The target is an ArsR family transcriptional regulator from Halobacteria, possibly a single domain of it: MSNQLPLRPSIEHTPQSRSALVLGDEESTAVLESLAPETARKILSTLADRPATASDVADRVDTSVQNAHYHLSKLRDADLVTDAGTWYSSKGKEMTVYALTSNRLELRIGTGESATSTPTDRLRAPNSPSCNTTGD

The starting design is an 82-residue minibinder: SRYAGFLDYLARQLGDEDVETMLDIEADAVRRGLDADAVMRLLARRNPAAYRVFKAMSPEEREYNLEMVREMAEEEDEAAAQ

This is the structural model for those sequences.
Amino acid sequence: MSNQLPLRPSIEHTPQSRSALVLGDEESTAVLESLAPETARKILSTLADRPATASDVADRVDTSVQNAHYHLSKLRDADLVTDAGTWYSSKGKEMTVYALTSNRLELRIGTGESATSTPTDRLRAPNSPSCNTTGD
Amino acid sequence: SRYAGFLDYLARQLGDEDVETMLDIEADAVRRGLDADAVMRLLARRNPAAYRVFKAMSPEEREYNLEMVREMAEEEDEAAAQ
Repeated sequence: MSNQLPLRPSIEHTPQSRSALVLGDEESTAVLESLAPETARKILSTLADRPATASDVADRVDTSVQNAHYHLSKLRDADLVTDAGTWYSSKGKEMTVYALTSNRLELRIGTGESATSTPTDRLRAPNSPSCNTTGD
Repeated sequence: SRYAGFLDYLARQLGDEDVETMLDIEADAVRRGLDADAVMRLLARRNPAAYRVFKAMSPEEREYNLEMVREMAEEEDEAAAQ
């Protein structure tokens, strides 16, 4: 079958580093509210696999295009999703391609630059600072 | 955009789950060729919270909302025809 369908050029999108959010700030509240619906979280999971249009997201999540647009708009306003490019429909209509702004969210329960610890990438102490706990 | 602002207003009045079900009702109604009055009757039965918010709107605002839903249904149909 020929590729007479809409052109889907390659998308170059590099997820950006995002500053940690401080729990309780207006920004972190907006982010958490945008993620609360299950549909929104499914949409983010879909975009984590690859960038997609609202129609692609709706199909993958099994929701209406209207609901996909609704959640994508809120996620974009919360800066969890961004425009990554454009694809074209069979009628030549421009379709926004969405991607994750960042593939990592960090929430902190406190403020202060005096926090010196970089979170350990992997914790090696499974339950206590002592040696292995015998007879777990 | 104006529609994004409108949906944000609805979310503040209804909450996300009511907006989701309202949008599903409207999408179904548009595929059935129903007008704004028929949509209001469906909302009264199937999503009374959304009905109350829409009842307070002008007819022009309700028709604008329905036209946006029609445009998205066309987008969905166009994607499915590939």

The site centers on a target helix carrying V65, Q66, N67, H69, Y70, H71 and K74, flanked by P37 and T39 and by a strand-and-loop region from W87 to M95. The binder meets it mainly with helices 2 and 5. Every structure and binding effect described here is computed, not measured.

In which direction do E to D at position 20 and M to F at position 72 shift affinity?

Result: Sharply downward, by prediction. The binder's E20 hydrogen bonds to the target's T39, N67 and H71, whereas the shorter D20 only grazes T39 and N67. F72 keeps the methionine's contacts with Q66 and H69 and adds V65, so lost reach at position 20 is the likelier cause.

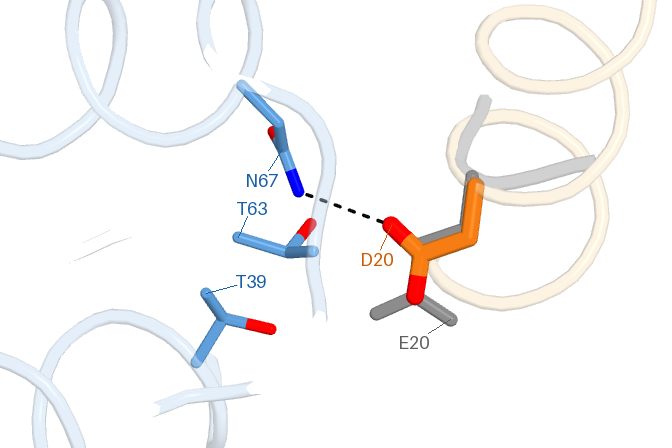
E to D at position 20 near target T39 and N67, with the old binder laid onto the new pose, the old side chain gray, the new one orange and target residues blue. Each close-up shows one of several predicted models, with close polar atoms joined by dashes; the text counts only contacts that most of the models share.

How does a design with V to F at position 19, V to I at position 69 and E to L at position 75 compare with the parent sequence?

Result: It is predicted to bind much more weakly. L75 touches the target's M95 but cannot keep the hydrogen bond to H69, and I69 loses a backbone bond to Q66. F19 still meets Y70, but its bulk may disturb its neighbors: binder D16 loses its bonds to Y70 and K74, and L23 leaves Y70.

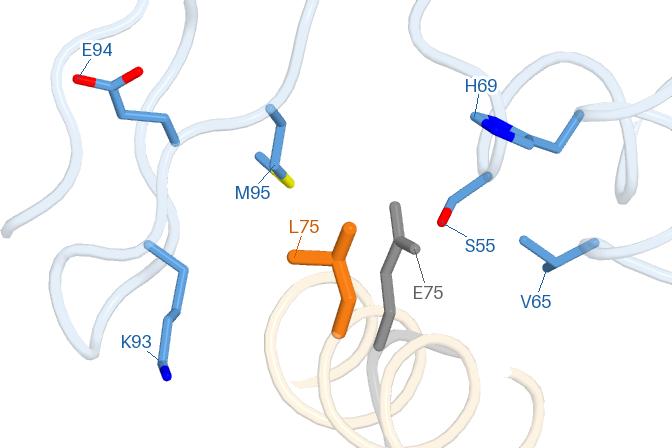
E to L at position 75, with target H69, K93 and M95.

Should I expect D to G at position 16, E to R at position 76 and Q to E at position 82 to change binding?

Result: Yes, much for the worse in the prediction, which finds no reliable pose. Glycine removes the side chain that bonds to target Y70 and K74, while arginine puts a long, positive group beside V65. Either could matter, as could the new charge at the binder's tail.

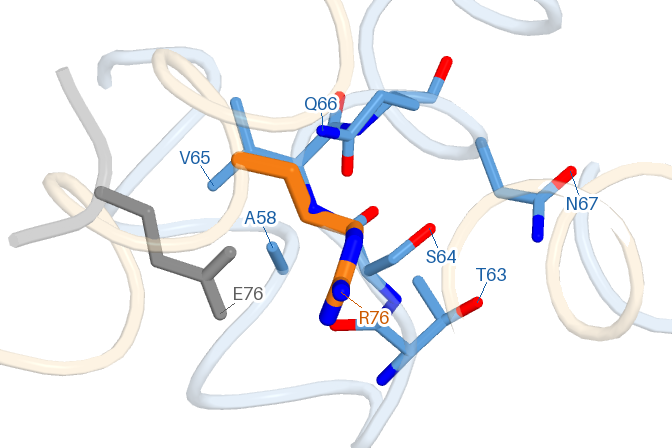
E to R at position 76, laid onto the earlier pose near target V65 and Q66.

Might D to E at position 24 and A to E at position 27 weaken binding?

Result: Yes, far poorer binding is expected. D24, on helix 2, hydrogen bonds to the target's S64 and N67, but E24 holds no stable contact, and E27 merely brushes S64. These bonds seem to need aspartate's length, and the two acids may also repel each other.

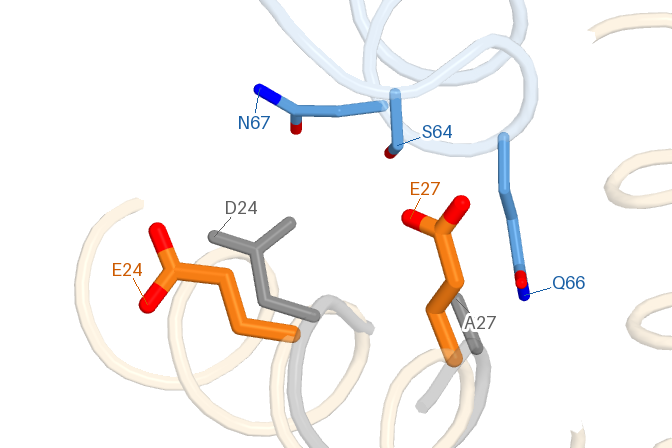
D to E at position 24 and A to E at position 27, with target S64, Q66 and N67.

What happens to binding with L to H at position 23 and E to D at position 78?

Result: It likely falls steeply, and the binder cannot be placed with confidence. L23 lies against target Q66, N67 and Y70, a spot that polar histidine may fill poorly. Aspartate may be too short for the hydrogen bond E78 makes to S89.

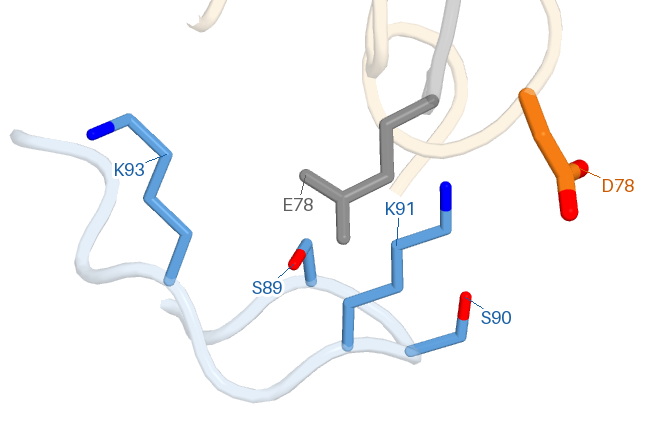
E to D at position 78, with target S89, K91 and K93.

Which way does affinity move with V to Y at position 19, E to Y at position 20 and E to L at position 78?

Result: Far downward, as modelled, with no dependable pose. Adjacent tyrosines may crowd the target's Y70 and H71, and leucine cannot hydrogen bond to S89.

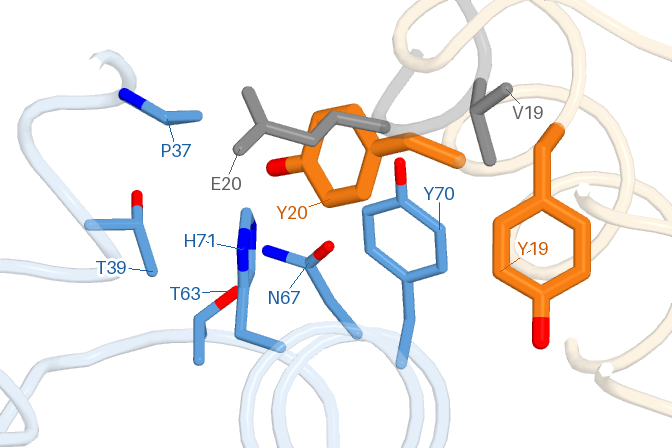
V to Y at position 19 and E to Y at position 20, with target N67, Y70 and H71.

How does the design with V to T at position 19 and A to H at position 27 bind?

Result: Much more weakly than the parent sequence, by prediction, and its placement is uncertain. Threonine puts a hydroxyl where valine offers target Y70 a nonpolar surface. Histidine adds a ring where alanine just grazes Q66, perhaps more than that space allows.

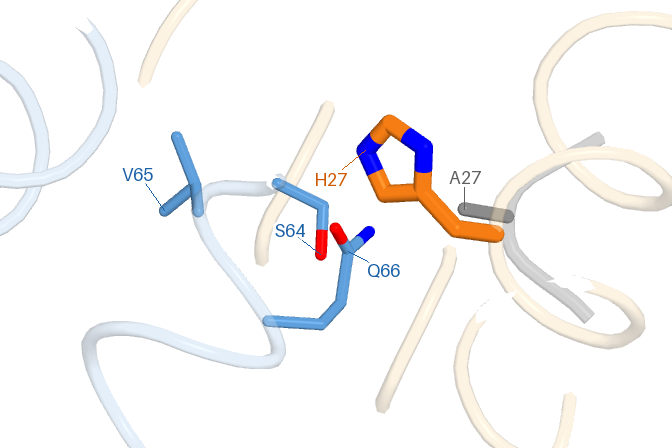
A to H at position 27, laid onto the earlier pose near target S64 and Q66.

Do D to W at position 16 and L to A at position 23 leave binding intact?

Result: No, a large loss is predicted. W16 still touches the target's P37 but gives up the Y70 hydrogen bond and the K74 salt bridge. A23 reaches only N67, so both mutations loosen the hold around Y70.

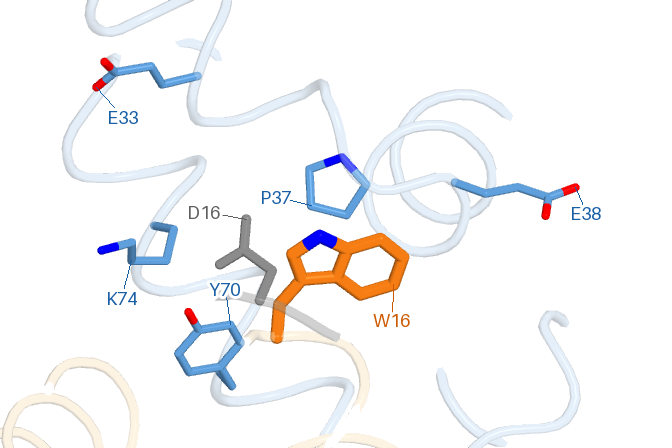
D to W at position 16, with target P37, Y70 and K74.

Could E to D at position 20 with A to L at position 27 bind more poorly?

Result: Yes, far more poorly in the computation, which settles on no trustworthy pose. Aspartate again probably falls short of target H71, and leucine may crowd Q66.

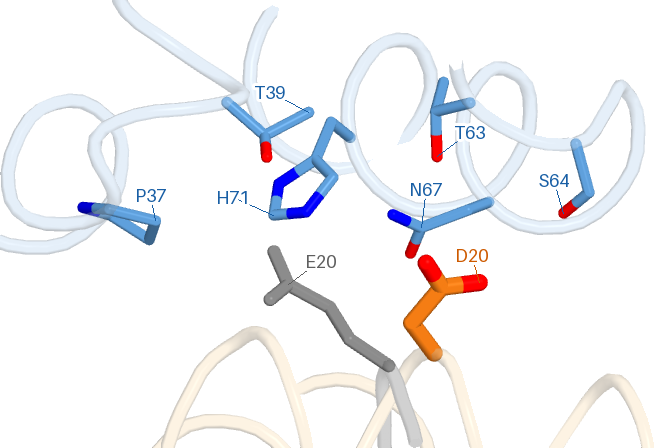
E to D at position 20, with target T39, N67 and H71.

What becomes of binding with E to Q at position 20 and E to P at position 75?

Result: It likely goes down. Q20 keeps the glutamate's hydrogen bonds, but P75 loses the bond to target H69, the pose shifts, and binder E78 lets go of S89. Proline distorting helix 5 is the more plausible cause.

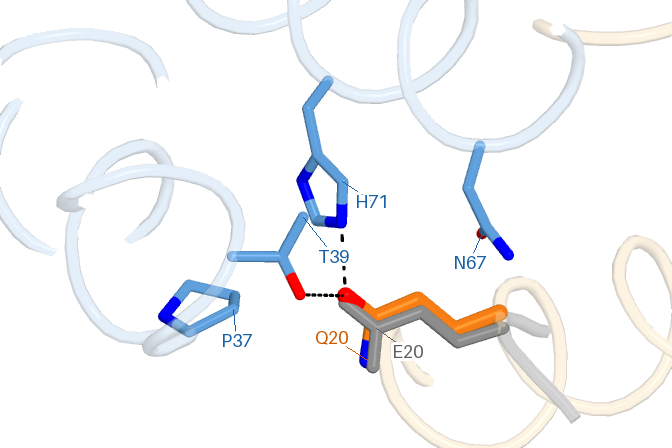
E to Q at position 20, with target T39, N67 and H71.

In which direction do M to P at position 72 and A to T at position 79 shift affinity?

Result: Steeply downward, by prediction, leaving no credible pose. Proline removes the long side chain resting against target Q66 and H69 and probably kinks helix 5. A79 hardly meets S55, so its contacts say little about threonine.

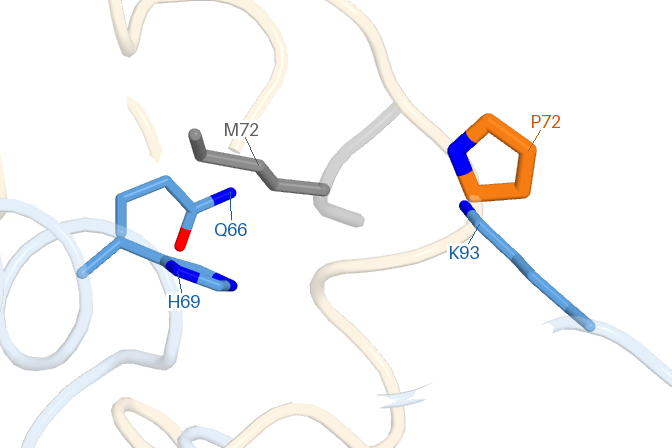
M to P at position 72, laid onto the earlier pose near target Q66 and H69.

How does the design with E to L at position 20 and M to F at position 72 compare?

Result: It is predicted to bind much more tightly and becomes the parent sequence. L20 trades hydrogen bonds for packing against the target's N67 and Y70, while F72 lays a broad ring against Q66 and H69. Binder D24 switches a hydrogen bond from N67 to Q66. F72 fared badly alongside D20, so the residue at position 20 evidently matters, but neither mutation is tested alone.

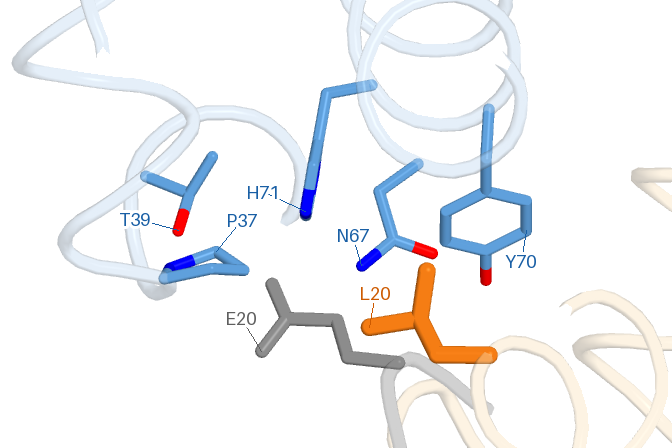
E to L at position 20, with target N67, Y70 and H71.

Should I expect L to F at position 7, L to E at position 20 and E to A at position 76 to change binding?

Result: Yes, for the better in the prediction, and all three carry forward into the new parent sequence. On helix 1, L7 meets only target Y70, whereas the larger F7 also covers H69 and S73. The restored E20 hydrogen bonds to H71, and A76 keeps the V65 contact without a charge. Binder D24 regains N67, and E75 gains a bond to S55. The credit cannot be divided among the mutations.

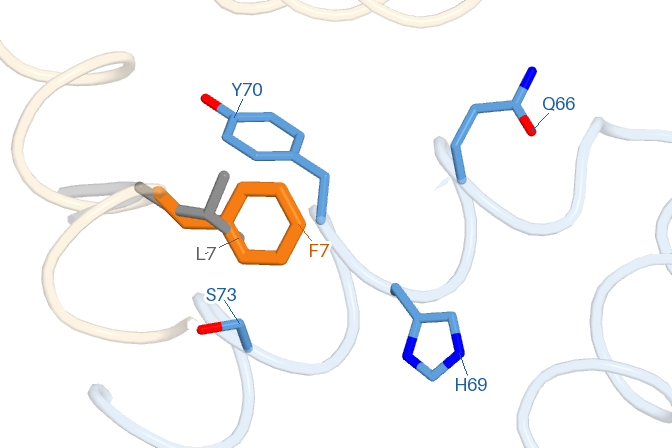
L to F at position 7, with target H69, Y70 and S73.

Might E to Y at position 20 and Q to T at position 82 weaken binding?

Result: Yes, poorer binding is expected. Y20 keeps a hydrogen bond to target H71 and adds packing, but binder D16 leaves P37 and L23 leaves Y70, suggesting that the ring displaces its neighbors. The shorter T82 gives up most of the tail's contact with W87 and S89.

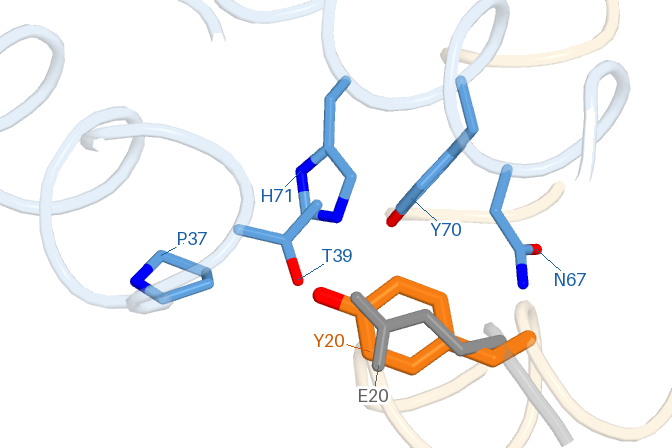
E to Y at position 20, with target N67, Y70 and H71.

What happens to binding with E to D at position 71 and A to D at position 76?

Result: It likely stays about the same, and the parent sequence is kept. D71 forms a salt bridge with the target's K93. D76 hydrogen bonds to S55 as binder E75 loses that bond, so the exchange may yield little.

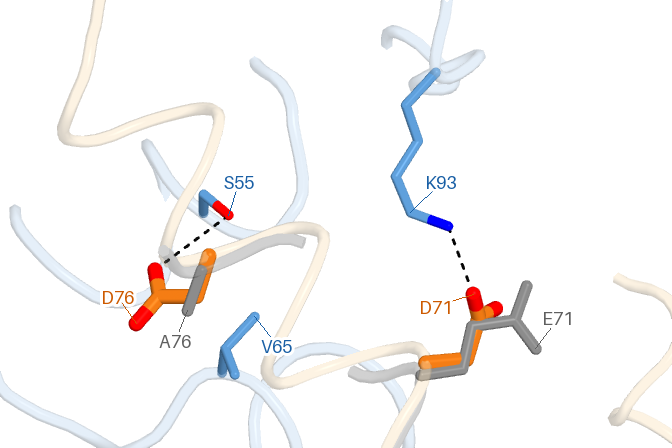
E to D at position 71 and A to D at position 76, with target S55, V65 and K93.

Which way does affinity move with D to N at position 16, F to L at position 72 and E to A at position 78?

Result: Far downward, as modelled. N16 still hydrogen bonds to target Y70 and K74 but lacks the charge for a salt bridge. L72 offers Q66 and H69 a smaller surface, and A78 loses the S89 bond and most contact with K91 and K93. These losses may add up.

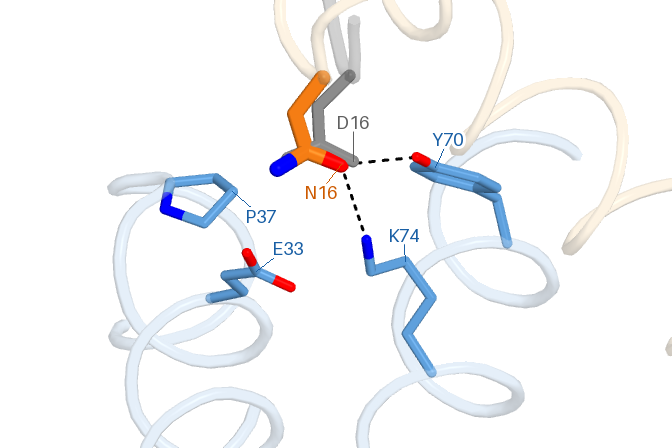
D to N at position 16, with target P37, Y70 and K74.

How does the design with E to V at position 26 and E to D at position 71 bind?

Result: More weakly than the parent sequence, by prediction. Neither new residue holds a lasting target contact, so direct contacts do not explain the drop. The pose shifts, however, and binder F7 leaves H69 and S73 while A11 leaves Y70.

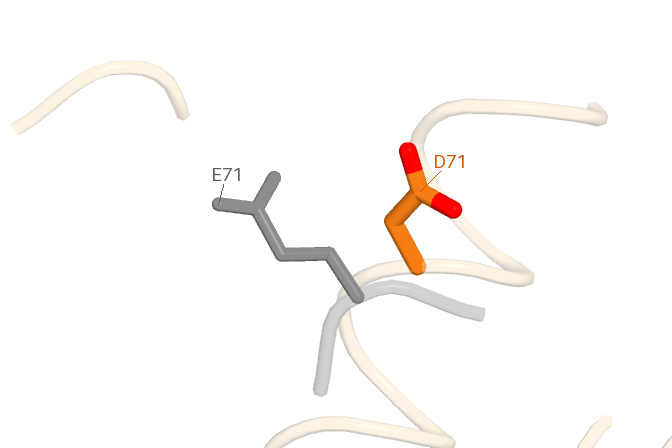
E to D at position 71, with the old binder laid onto the new pose and no target residue close enough to draw.

The best design overall differs from the start by L to F at position 7, M to F at position 72 and E to A at position 76. It has a confidently modelled interface and is predicted to bind much more tightly than the starting design: SRYAGFFDYLARQLGDEDVETMLDIEADAVRRGLDADAVMRLLARRNPAAYRVFKAMSPEEREYNLEMVREFAEEADEAAAQ

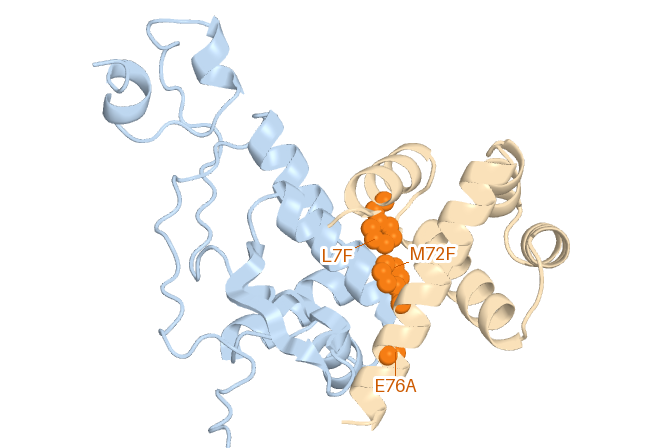
The final complex, with the target pale blue, the binder pale orange and side chains that differ from the start as orange spheres.

What does this target want from a binder?

The predictions favor nonpolar cover for the target's Q66, H69 and Y70, supplied by phenylalanines at binder positions 7 and 72 together with A11, V19 and L23. Around that patch they favor acids of the right length: D16 for Y70 and K74, D24 for S64, Q66 and N67, E75 for S55 and H69, and E78 for S89 and the nearby lysines. Position 20 suits a medium-sized side chain, either glutamate reaching H71 or leucine against Y70. Position 76 accepts alanine or aspartate beside V65, and Q82 extends the interface to W87.

Because mutations come in groups, the cautions are inferences. The predictions disfavor aspartate or tyrosine at position 20, aromatic or polar replacements for V19, smaller or polar replacements for L23, larger residues at position 27, loss of the acids at positions 16, 75 and 78, a longer acid at position 24, and proline in helix 5.